# Sequence variants of a minibinder against a PadR-family regulator

The binder covers a mixed surface on its target, a PadR N-terminal domain-containing transcription regulator from Actinomycetota. Helices present aromatic, small polar and charged side chains, neighbouring strands add aromatic and basic groups, and a loop rich in proline and glycine completes the site. The binder is a helical miniprotein of 93 residues that meets this surface with its second, third and fourth helices.

Target sequence: MRADHLTQLRKGALELAVLALLDRAPSYGFEIVEGLAGLSGLEATTGTIYPLLTRLKNSGLVGTTWRESPKGPPRKYYTLSDAGRTELADQAAAWRQVVAAMDTLLREESR

Starting binder sequence: MREVVEELIRRAKESLREAAKHPEYIYAMEEDEKILKIFVMQTMSDYLMELAANEEKKYLFDELEENFDEIFEIVLEEAKIELVKIVEELESQ

The predicted pose of the binder on its target:
């Protein structure tokens, strides 16, 4: 029941979360899935994340590069493009506006 | 769904055989299944990208997107079988 509420509320925020992770550092796909797993309400499966990354790359918001790994074959890392940084900033600003509005409404009722 | 799965199995096997030119990659994947999973996911991601670039193949993109995790498990099992064969071949050299 609680997980259903968080899942519904995160609709639309997952792209923002992925862009934000990539702004911190280039990441490979499974690392992105693991990074979201530690953030309650933002968990997503590989089946959600990989098609999303594909769409972000097609939109020019992310790029890819191959990097050597300490063990095993090279891994495909996703990187945030300049257009991706602009989109992140726009989405983050919109998100903060929505959060501030909701906080105002919810704080008024809790007073 | 069968067409997507068969193509991905073929690609995964080809990618593993290419990786076998570096035996240390094969042994790393044998020792840590997570490394093999990452490798297979990359094969599937590359195919997603290829399908996304061709409007005539949109139905295959949709099938893979809608069934990604289920297809991944099937392809991963076939990749494990191929990995065992490759290790046996390497150890016979």
């Amino acid at each position: 029941m609680r997980a259903d509420h968080l899942t519904q509320l995160r609709k639309g925020a997952l792209e923002l979360a992925v862009l934000a992770l990539l702004d911190r550092a280039p990441s490979y796909g499974f690392e992105i899935v693991e990074g979201l797993a530690g953030l309650s309400g933002l968990e997503a499966t590989t089946g959600t994340i990989y098609p999303l990354l594909t769409r972000l790359k097609n939109s020019g918001l992310v790029g890819t590069t191959w990097r050597e790994s300490p063990k095993g074959p090279p891994r495909k890392y996703y990187t945030l493009s300049d257009a991706g940084r602009t989109e992140l900033a726009d989405q983050a600003a919109a998100w903060r506006q929505v959060v501030a509005a909701m906080d105002t409404l919810l704080r008024e009722e809790s007073r | 769904m069968r067409e997507v799965v068969e193509e991905l199995i073929r690609r995964a096997k080809e990618s593993l055989r290419e990786a076998a030119k570096h035996p240390e990659y094969i042994y790393a994947m044998e020792e840590d299944e997570k490394i093999l999973k990452i490798f297979v996911m990359q094969t599937m991601s590359d195919y997603l990208m290829e399908l996304a670039a061709n409007e005539e193949k949109k139905y295959l993109f949709d099938e893979l997107e809608e069934n990604f995790d289920e297809i991944f498990e099937i392809v991963l099992e076939e990749a494990k079988i191929e990995l065992v064969k490759i290790v046996e071949e390497l150890e016979s050299q």

All structures and all effects of mutations described here are computed, not measured. Each variant is made from, and compared with, the parent sequence, meaning the best design up to that point.

## 1. I38K/F68N

The binder's Ile38, in helix 3, rests against target Tyr28, Phe30 and Arg75, while its Phe68, in helix 4, covers target Thr46, Gly47 and Tyr50. For binding, I38K/F68N is predicted to be very harmful. The variant cannot be placed reliably on the target. Polar side chains probably suit these packing sites poorly, although the two effects cannot be separated.

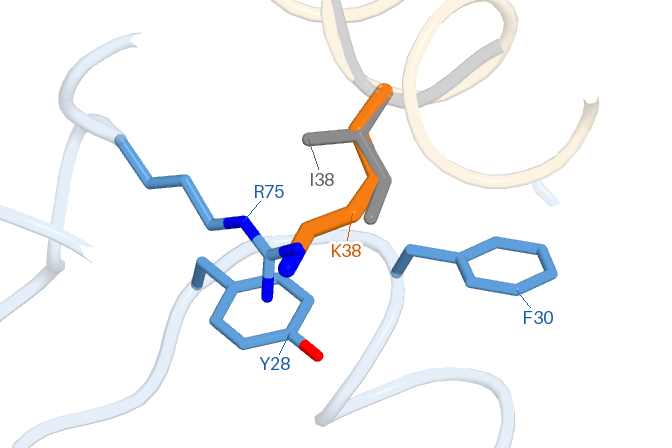
I38K overlaid on the parent pose, with the old side chain in gray, the new one in orange and target Tyr28, Phe30 and Arg75 in blue. The close-ups each come from a single predicted structure, whose polar contacts are dashed; only those that persist from model to model count as bonds in the text.

## 2. E65K

Glu65, in binder helix 4, touches target Pro51 and forms a salt bridge with target Arg55. Against the parent sequence, E65K is predicted to give a much poorer binder, with no dependable bound arrangement. The likely cause is charge reversal, which turns an attraction to the arginine into a repulsion.

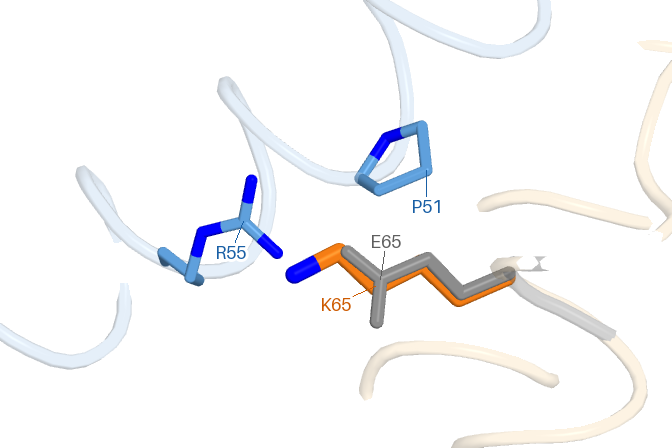
E65K overlaid on the parent pose, beside target Pro51 and Arg55.

## 3. A52Y/F68T

The binder's Ala52, in helix 3, only grazes target Thr54 and Asn58, whereas its Phe68 lies across target Thr46, Gly47 and Tyr50. Under A52Y/F68T, modelled binding is far worse, and the complex is too uncertain to interpret. Threonine probably cannot replace the broad face of the phenyl ring, though the bulky tyrosine may also contribute.

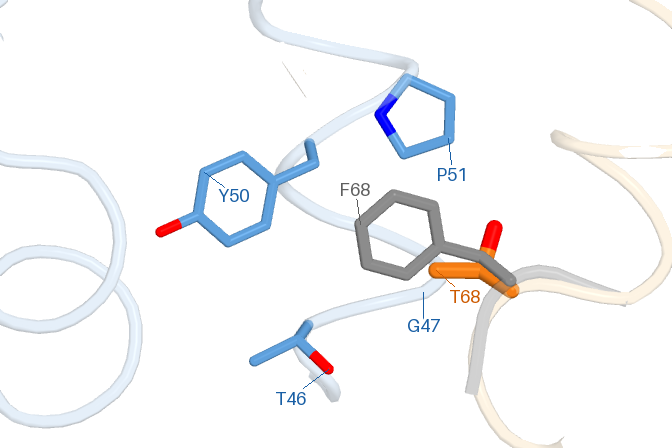
F68T overlaid on the parent pose, with target Thr46, Gly47, Tyr50 and Pro51.

## 4. Y25H

Tyr25, in binder helix 2, lies along the target loop at Gly72, Pro73 and Pro74. The Y25H variant is predicted to perform like the parent sequence, which is retained. Histidine keeps contact with Gly72 and Pro73, gives up Pro74 and hydrogen-bonds to the Gly72 backbone. A smaller ring with an added polar contact appears to be an even exchange.

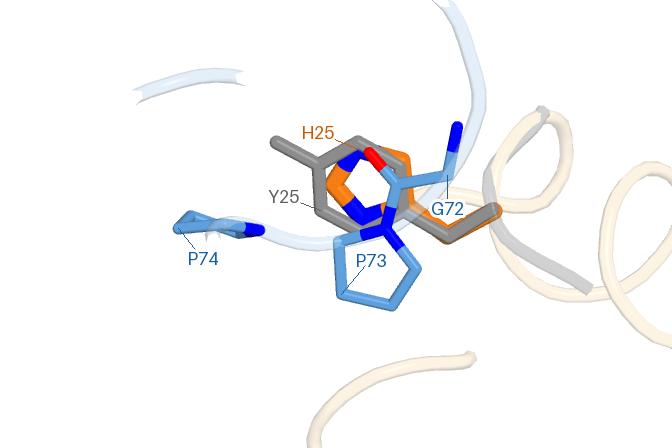
Y25H beside target Gly72, Pro73 and Pro74.

## 5. M29W/D46E

The binder's Met29, in helix 2, touches target Pro73, and its Asp46, in helix 3, pairs with target Lys76. If M29W/D46E were made, binding would be expected to suffer severely. No trustworthy complex emerges. Both side chains grow, so tryptophan may crowd the loop or glutamate may misplace its charge, but neither can be singled out.

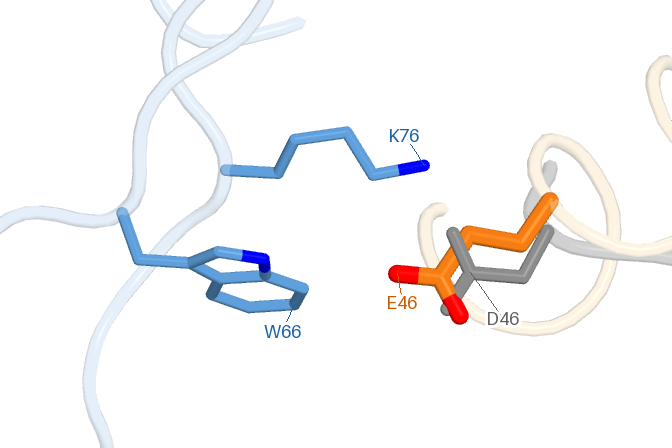
D46E overlaid on the parent pose, near target Trp66 and Lys76.

## 6. Y25K/A28S

Both mutations fall in binder helix 2, where Tyr25 covers target Gly72 to Pro74 and Ala28 meets target Lys71. The predicted consequence of Y25K/A28S for complex formation is a large loss, leaving the binder's position unresolved. Lysine lacks a flat ring to lay against proline, and serine makes a small nonpolar contact polar. Either could loosen the hold on the loop.

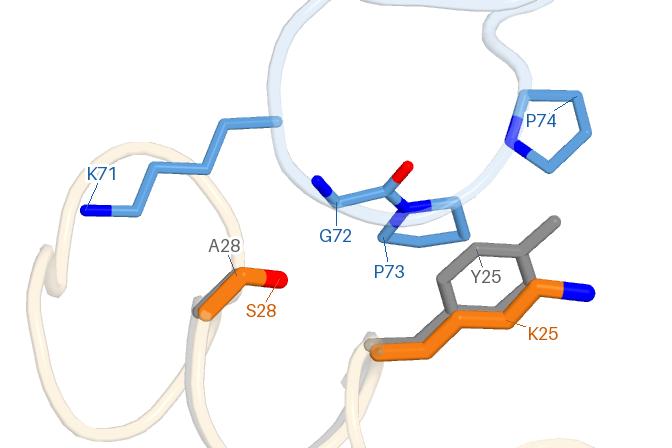
Y25K/A28S overlaid on the parent pose, along target Lys71, Gly72, Pro73 and Pro74.

## 7. A52L

The methyl group of binder Ala52 scarcely reaches target Thr54 and Asn58. For binding, A52L is predicted to be beneficial. Leucine settles against target Thr54, Arg55 and Asn58, and binder Met49 also gains contact with Asn58. The larger nonpolar side chain seems to fill space that alanine leaves open along the target helix. A52L is carried forward.

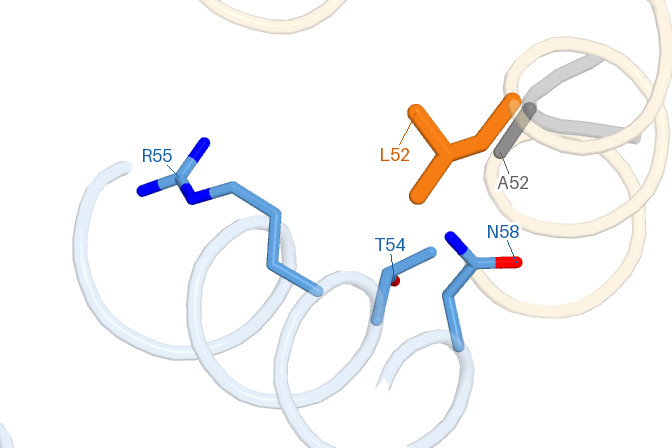
A52L facing target Thr54, Arg55 and Asn58.

## 8. F39L/F61I

The binder's Phe39, in helix 3, contacts target Pro73, and its Phe61, in helix 4, contacts target Thr54. Against the new parent sequence, F39L/F61I is predicted to give a far poorer binder. Leu39 only brushes target Pro73, and Ile61 hardly reaches target Arg55. Binder Phe68 gains contact with target Pro51, but binder Ser45 and Leu48 both lose target Tyr50, and the serine's hydrogen bond to target Tyr78 disappears. These wider changes suggest that one or both rings help seat the whole interface.

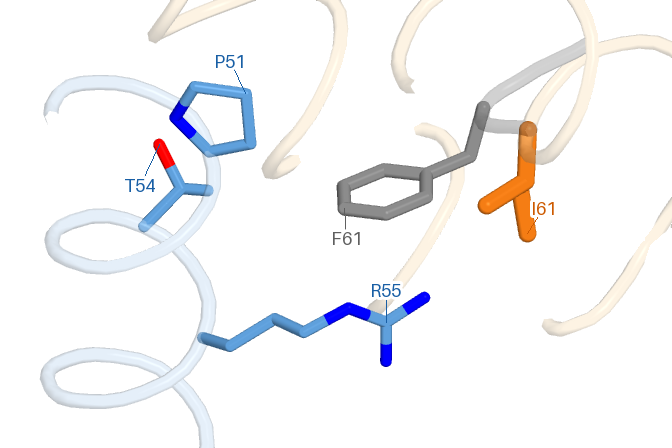
F61I near target Pro51, Thr54 and Arg55.

## 9. D69N

Asp69, in binder helix 4, hydrogen-bonds to target Thr46 and the backbone of target Gly47, at the start of a helix. Under D69N, computed binding is far worse, and no reliable docking is found. A carboxylate generally suits the exposed backbone amides of a helix start better than a neutral group does, but the contacts do not establish why this substitution costs so much.

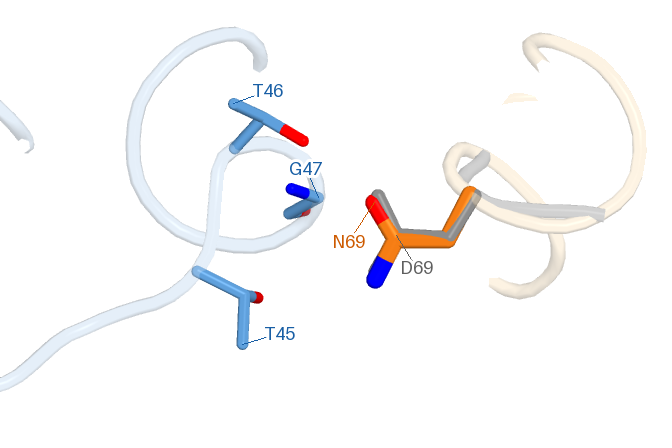
D69N overlaid on the parent pose, beside target Thr45, Thr46 and Gly47.

## 10. I35E/M49D

In binder helix 3, Ile35 leans on target Lys71, and Met49 on target Thr54, Lys57 and Asn58. The I35E/M49D variant is predicted to outperform the parent sequence. Glu35 forms a salt bridge with target Arg75, while Asp49 stays against target Lys57 and pairs with both it and Lys76. Binder Gln42 adds a hydrogen bond to the backbone of target Pro74, and binder Phe61 reaches target Pro51. Acidic groups plausibly complement this basic surface, though the gain belongs to the pair. Both mutations are carried forward.

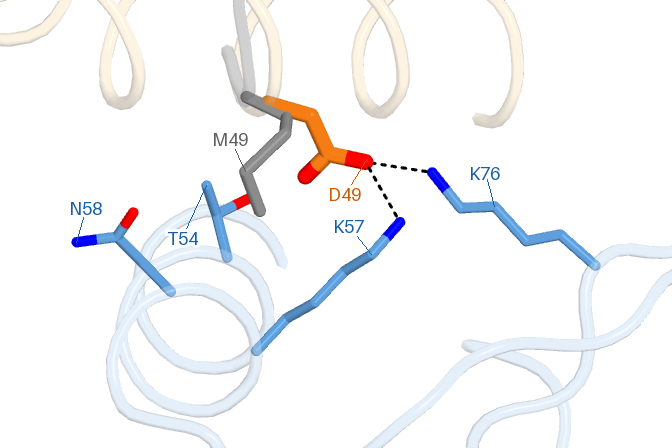
M49D among target Thr54, Lys57, Asn58 and Lys76.

## 11. S45L

Ser45, in binder helix 3, sits against target Tyr50 and hydrogen-bonds to target Lys76 and Tyr78. If S45L were made, binding would be expected to weaken. Leucine touches both tyrosines but makes neither hydrogen bond, suggesting that a small hydroxyl is worth more here than added nonpolar bulk.

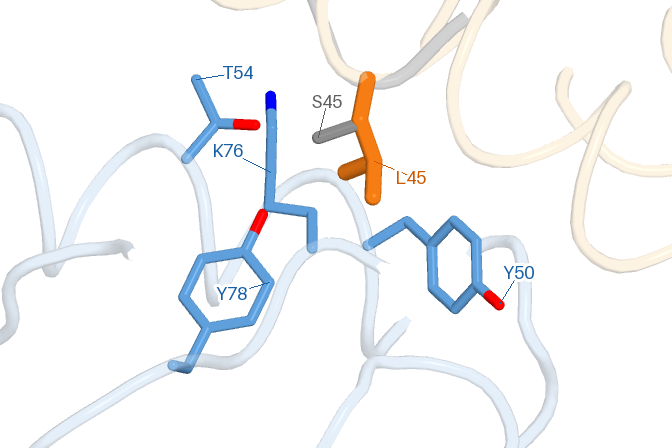
S45L with target Tyr50, Thr54, Lys76 and Tyr78.

## 12. D69P

In the parent sequence, binder Asp69 still hydrogen-bonds to target Thr46 and the Gly47 backbone. The predicted consequence of D69P for complex formation is negligible, and aspartate is retained. Proline makes no persistent contact with the target, so these hydrogen bonds appear dispensable, at least in this background. The contacts do not explain why proline is tolerated when asparagine, tested in an earlier parent, is not.

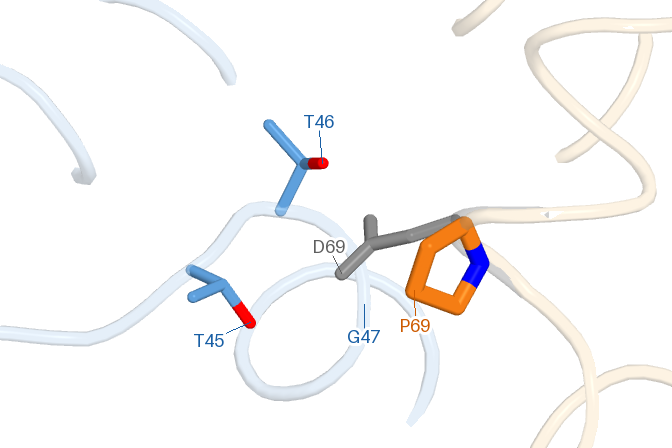
D69P beside target Thr45, Thr46 and Gly47.

## 13. Q42D/L52F

Gln42, in binder helix 3, lies against target Trp66, Arg75 and Lys76 and hydrogen-bonds to the target backbone at Pro74 and Lys76. Binder Leu52 covers target Thr54, Arg55 and Asn58. For binding, Q42D/L52F is predicted to be inconsequential, and it is not adopted. Aspartate keeps the Trp66 and Lys76 interactions, and phenylalanine keeps leucine's partners, although binder Leu48 loses target Thr54. Both replacements seem to preserve enough of the original fit.

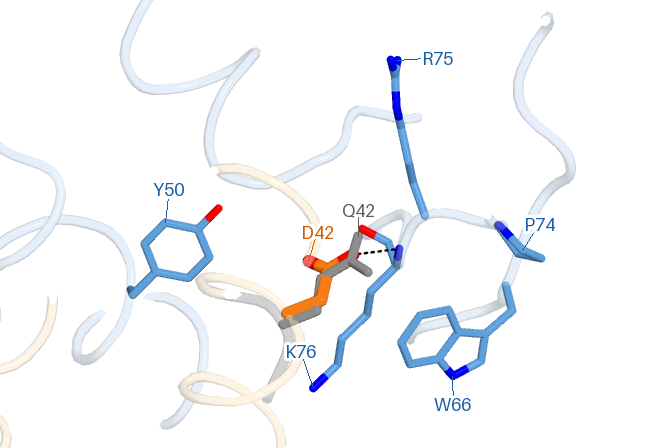
Q42D with target Tyr50, Trp66, Pro74, Arg75 and Lys76.

## 14. F68Q/D69S

The binder's Phe68 covers target Thr46, Gly47 and Tyr50, and its neighbour Asp69 hydrogen-bonds to the same threonine and glycine. Against the parent sequence, F68Q/D69S is predicted to give a much poorer binder. Glutamine touches target Gly47, Thr48 and Pro51 and bonds to the Gly47 backbone, while serine only skims target Thr45 and Gly47. Target Arg55 exchanges contact with binder Leu52 for binder Phe61. Lost aromatic packing is a likely contributor, but the serine may share responsibility.

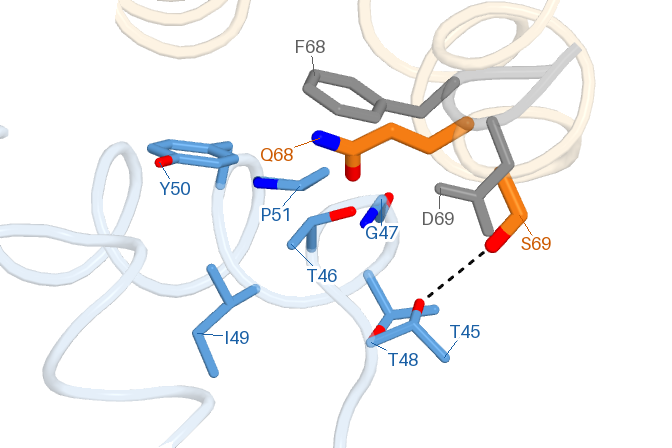
F68Q/D69S along the target segment from Thr45 to Pro51.

## 15. F68S

Here binder Phe68, which rests on target Thr46, Gly47 and Tyr50, is mutated alone. Under F68S, predicted binding is worse. Serine retains only Gly47, and new contacts from binder Phe61 to target Arg55 and binder Asp69 to target Thr45 apparently do not compensate. This isolates a contribution from the ring, consistent with the losses in every double mutant that removes it.

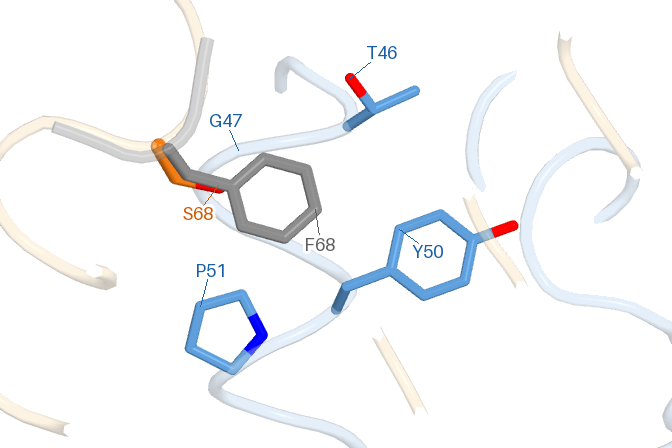
F68S facing target Thr46, Gly47, Tyr50 and Pro51.

## 16. E35L

Glu35, in binder helix 3, forms a salt bridge with target Arg75. The E35L variant is computed to bind much like the parent sequence, so glutamate stays. Leucine instead contacts target Lys71, as the original isoleucine does. Either interaction seems adequate, which hints that M49D supplies much of the gain in variant 10, although it is not tested alone.

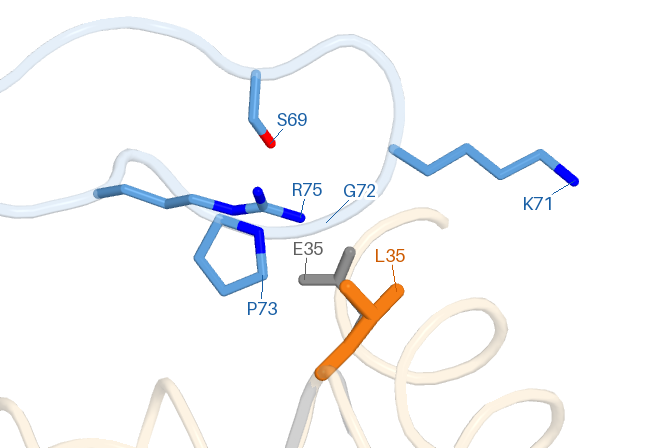
E35L near target Ser69, Lys71, Gly72, Pro73 and Arg75.

## 17. Q42D

Binder Gln42, now mutated alone, contacts target Trp66, Arg75 and Lys76 and bonds to the backbone of target Pro74 and Lys76. If Q42D were made, binding would be expected to remain about the same, and the parent sequence stands. Aspartate again keeps its packing with Trp66 and Lys76 and the Lys76 backbone bond. Its lost contacts appear expendable, and comparison with variant 13 suggests that L52F is also roughly neutral.

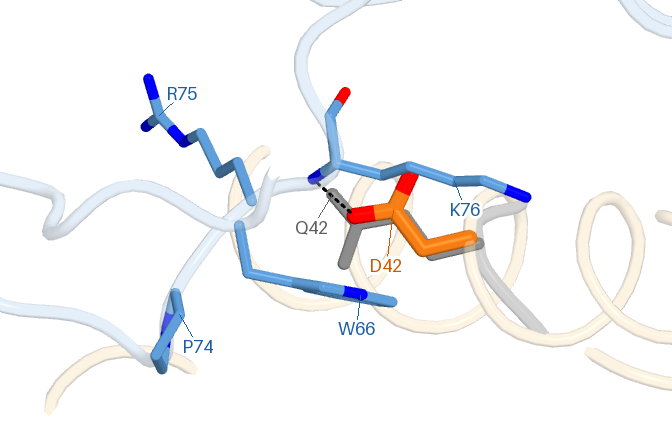
Q42D beside target Trp66, Pro74, Arg75 and Lys76.

## The final design and the preferences of the target

The best design overall carries I35E/M49D/A52L and is predicted to bind far better than the starting sequence.

Final binder sequence: MREVVEELIRRAKESLREAAKHPEYIYAMEEDEKELKIFVMQTMSDYLDELLANEEKKYLFDELEENFDEIFEIVLEEAKIELVKIVEELESQ

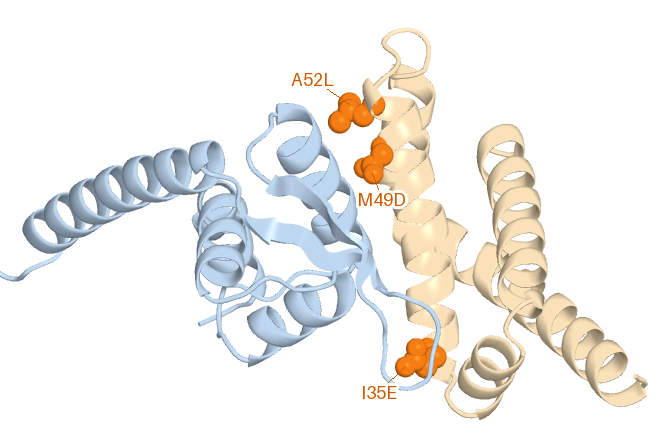
The final complex, with the target in pale blue, the binder in pale orange and the side chains of I35E/M49D/A52L as orange spheres.

The predictions favor large nonpolar side chains along the target helix running from Thr46 to Asn58, particularly phenylalanine at binder position 68 and leucine or phenylalanine at 52. They also favor acidic groups facing the target's basic residues, with binder Glu65 opposite Arg55, Asp49 opposite Lys57 and Lys76, and Asp46 opposite Lys76. Binder position 45 is better served by a small hydrogen-bonding serine than by leucine, and position 25 accepts either a tyrosine or a histidine ring against the target loop.

Binder Ala28, Met29, Ile38, Phe39, Asp46 and Phe61 are best kept, although the evidence for each comes only from paired mutations. There is more freedom at binder position 35, which takes glutamate or leucine, and at 42, which takes glutamine or aspartate. Position 69 tolerates proline in place of aspartate, yet fares badly with asparagine. The clearest changes to avoid, on these predictions, are that asparagine, a positive charge at 65, a polar replacement for the ring at 68 and nonpolar bulk at 45.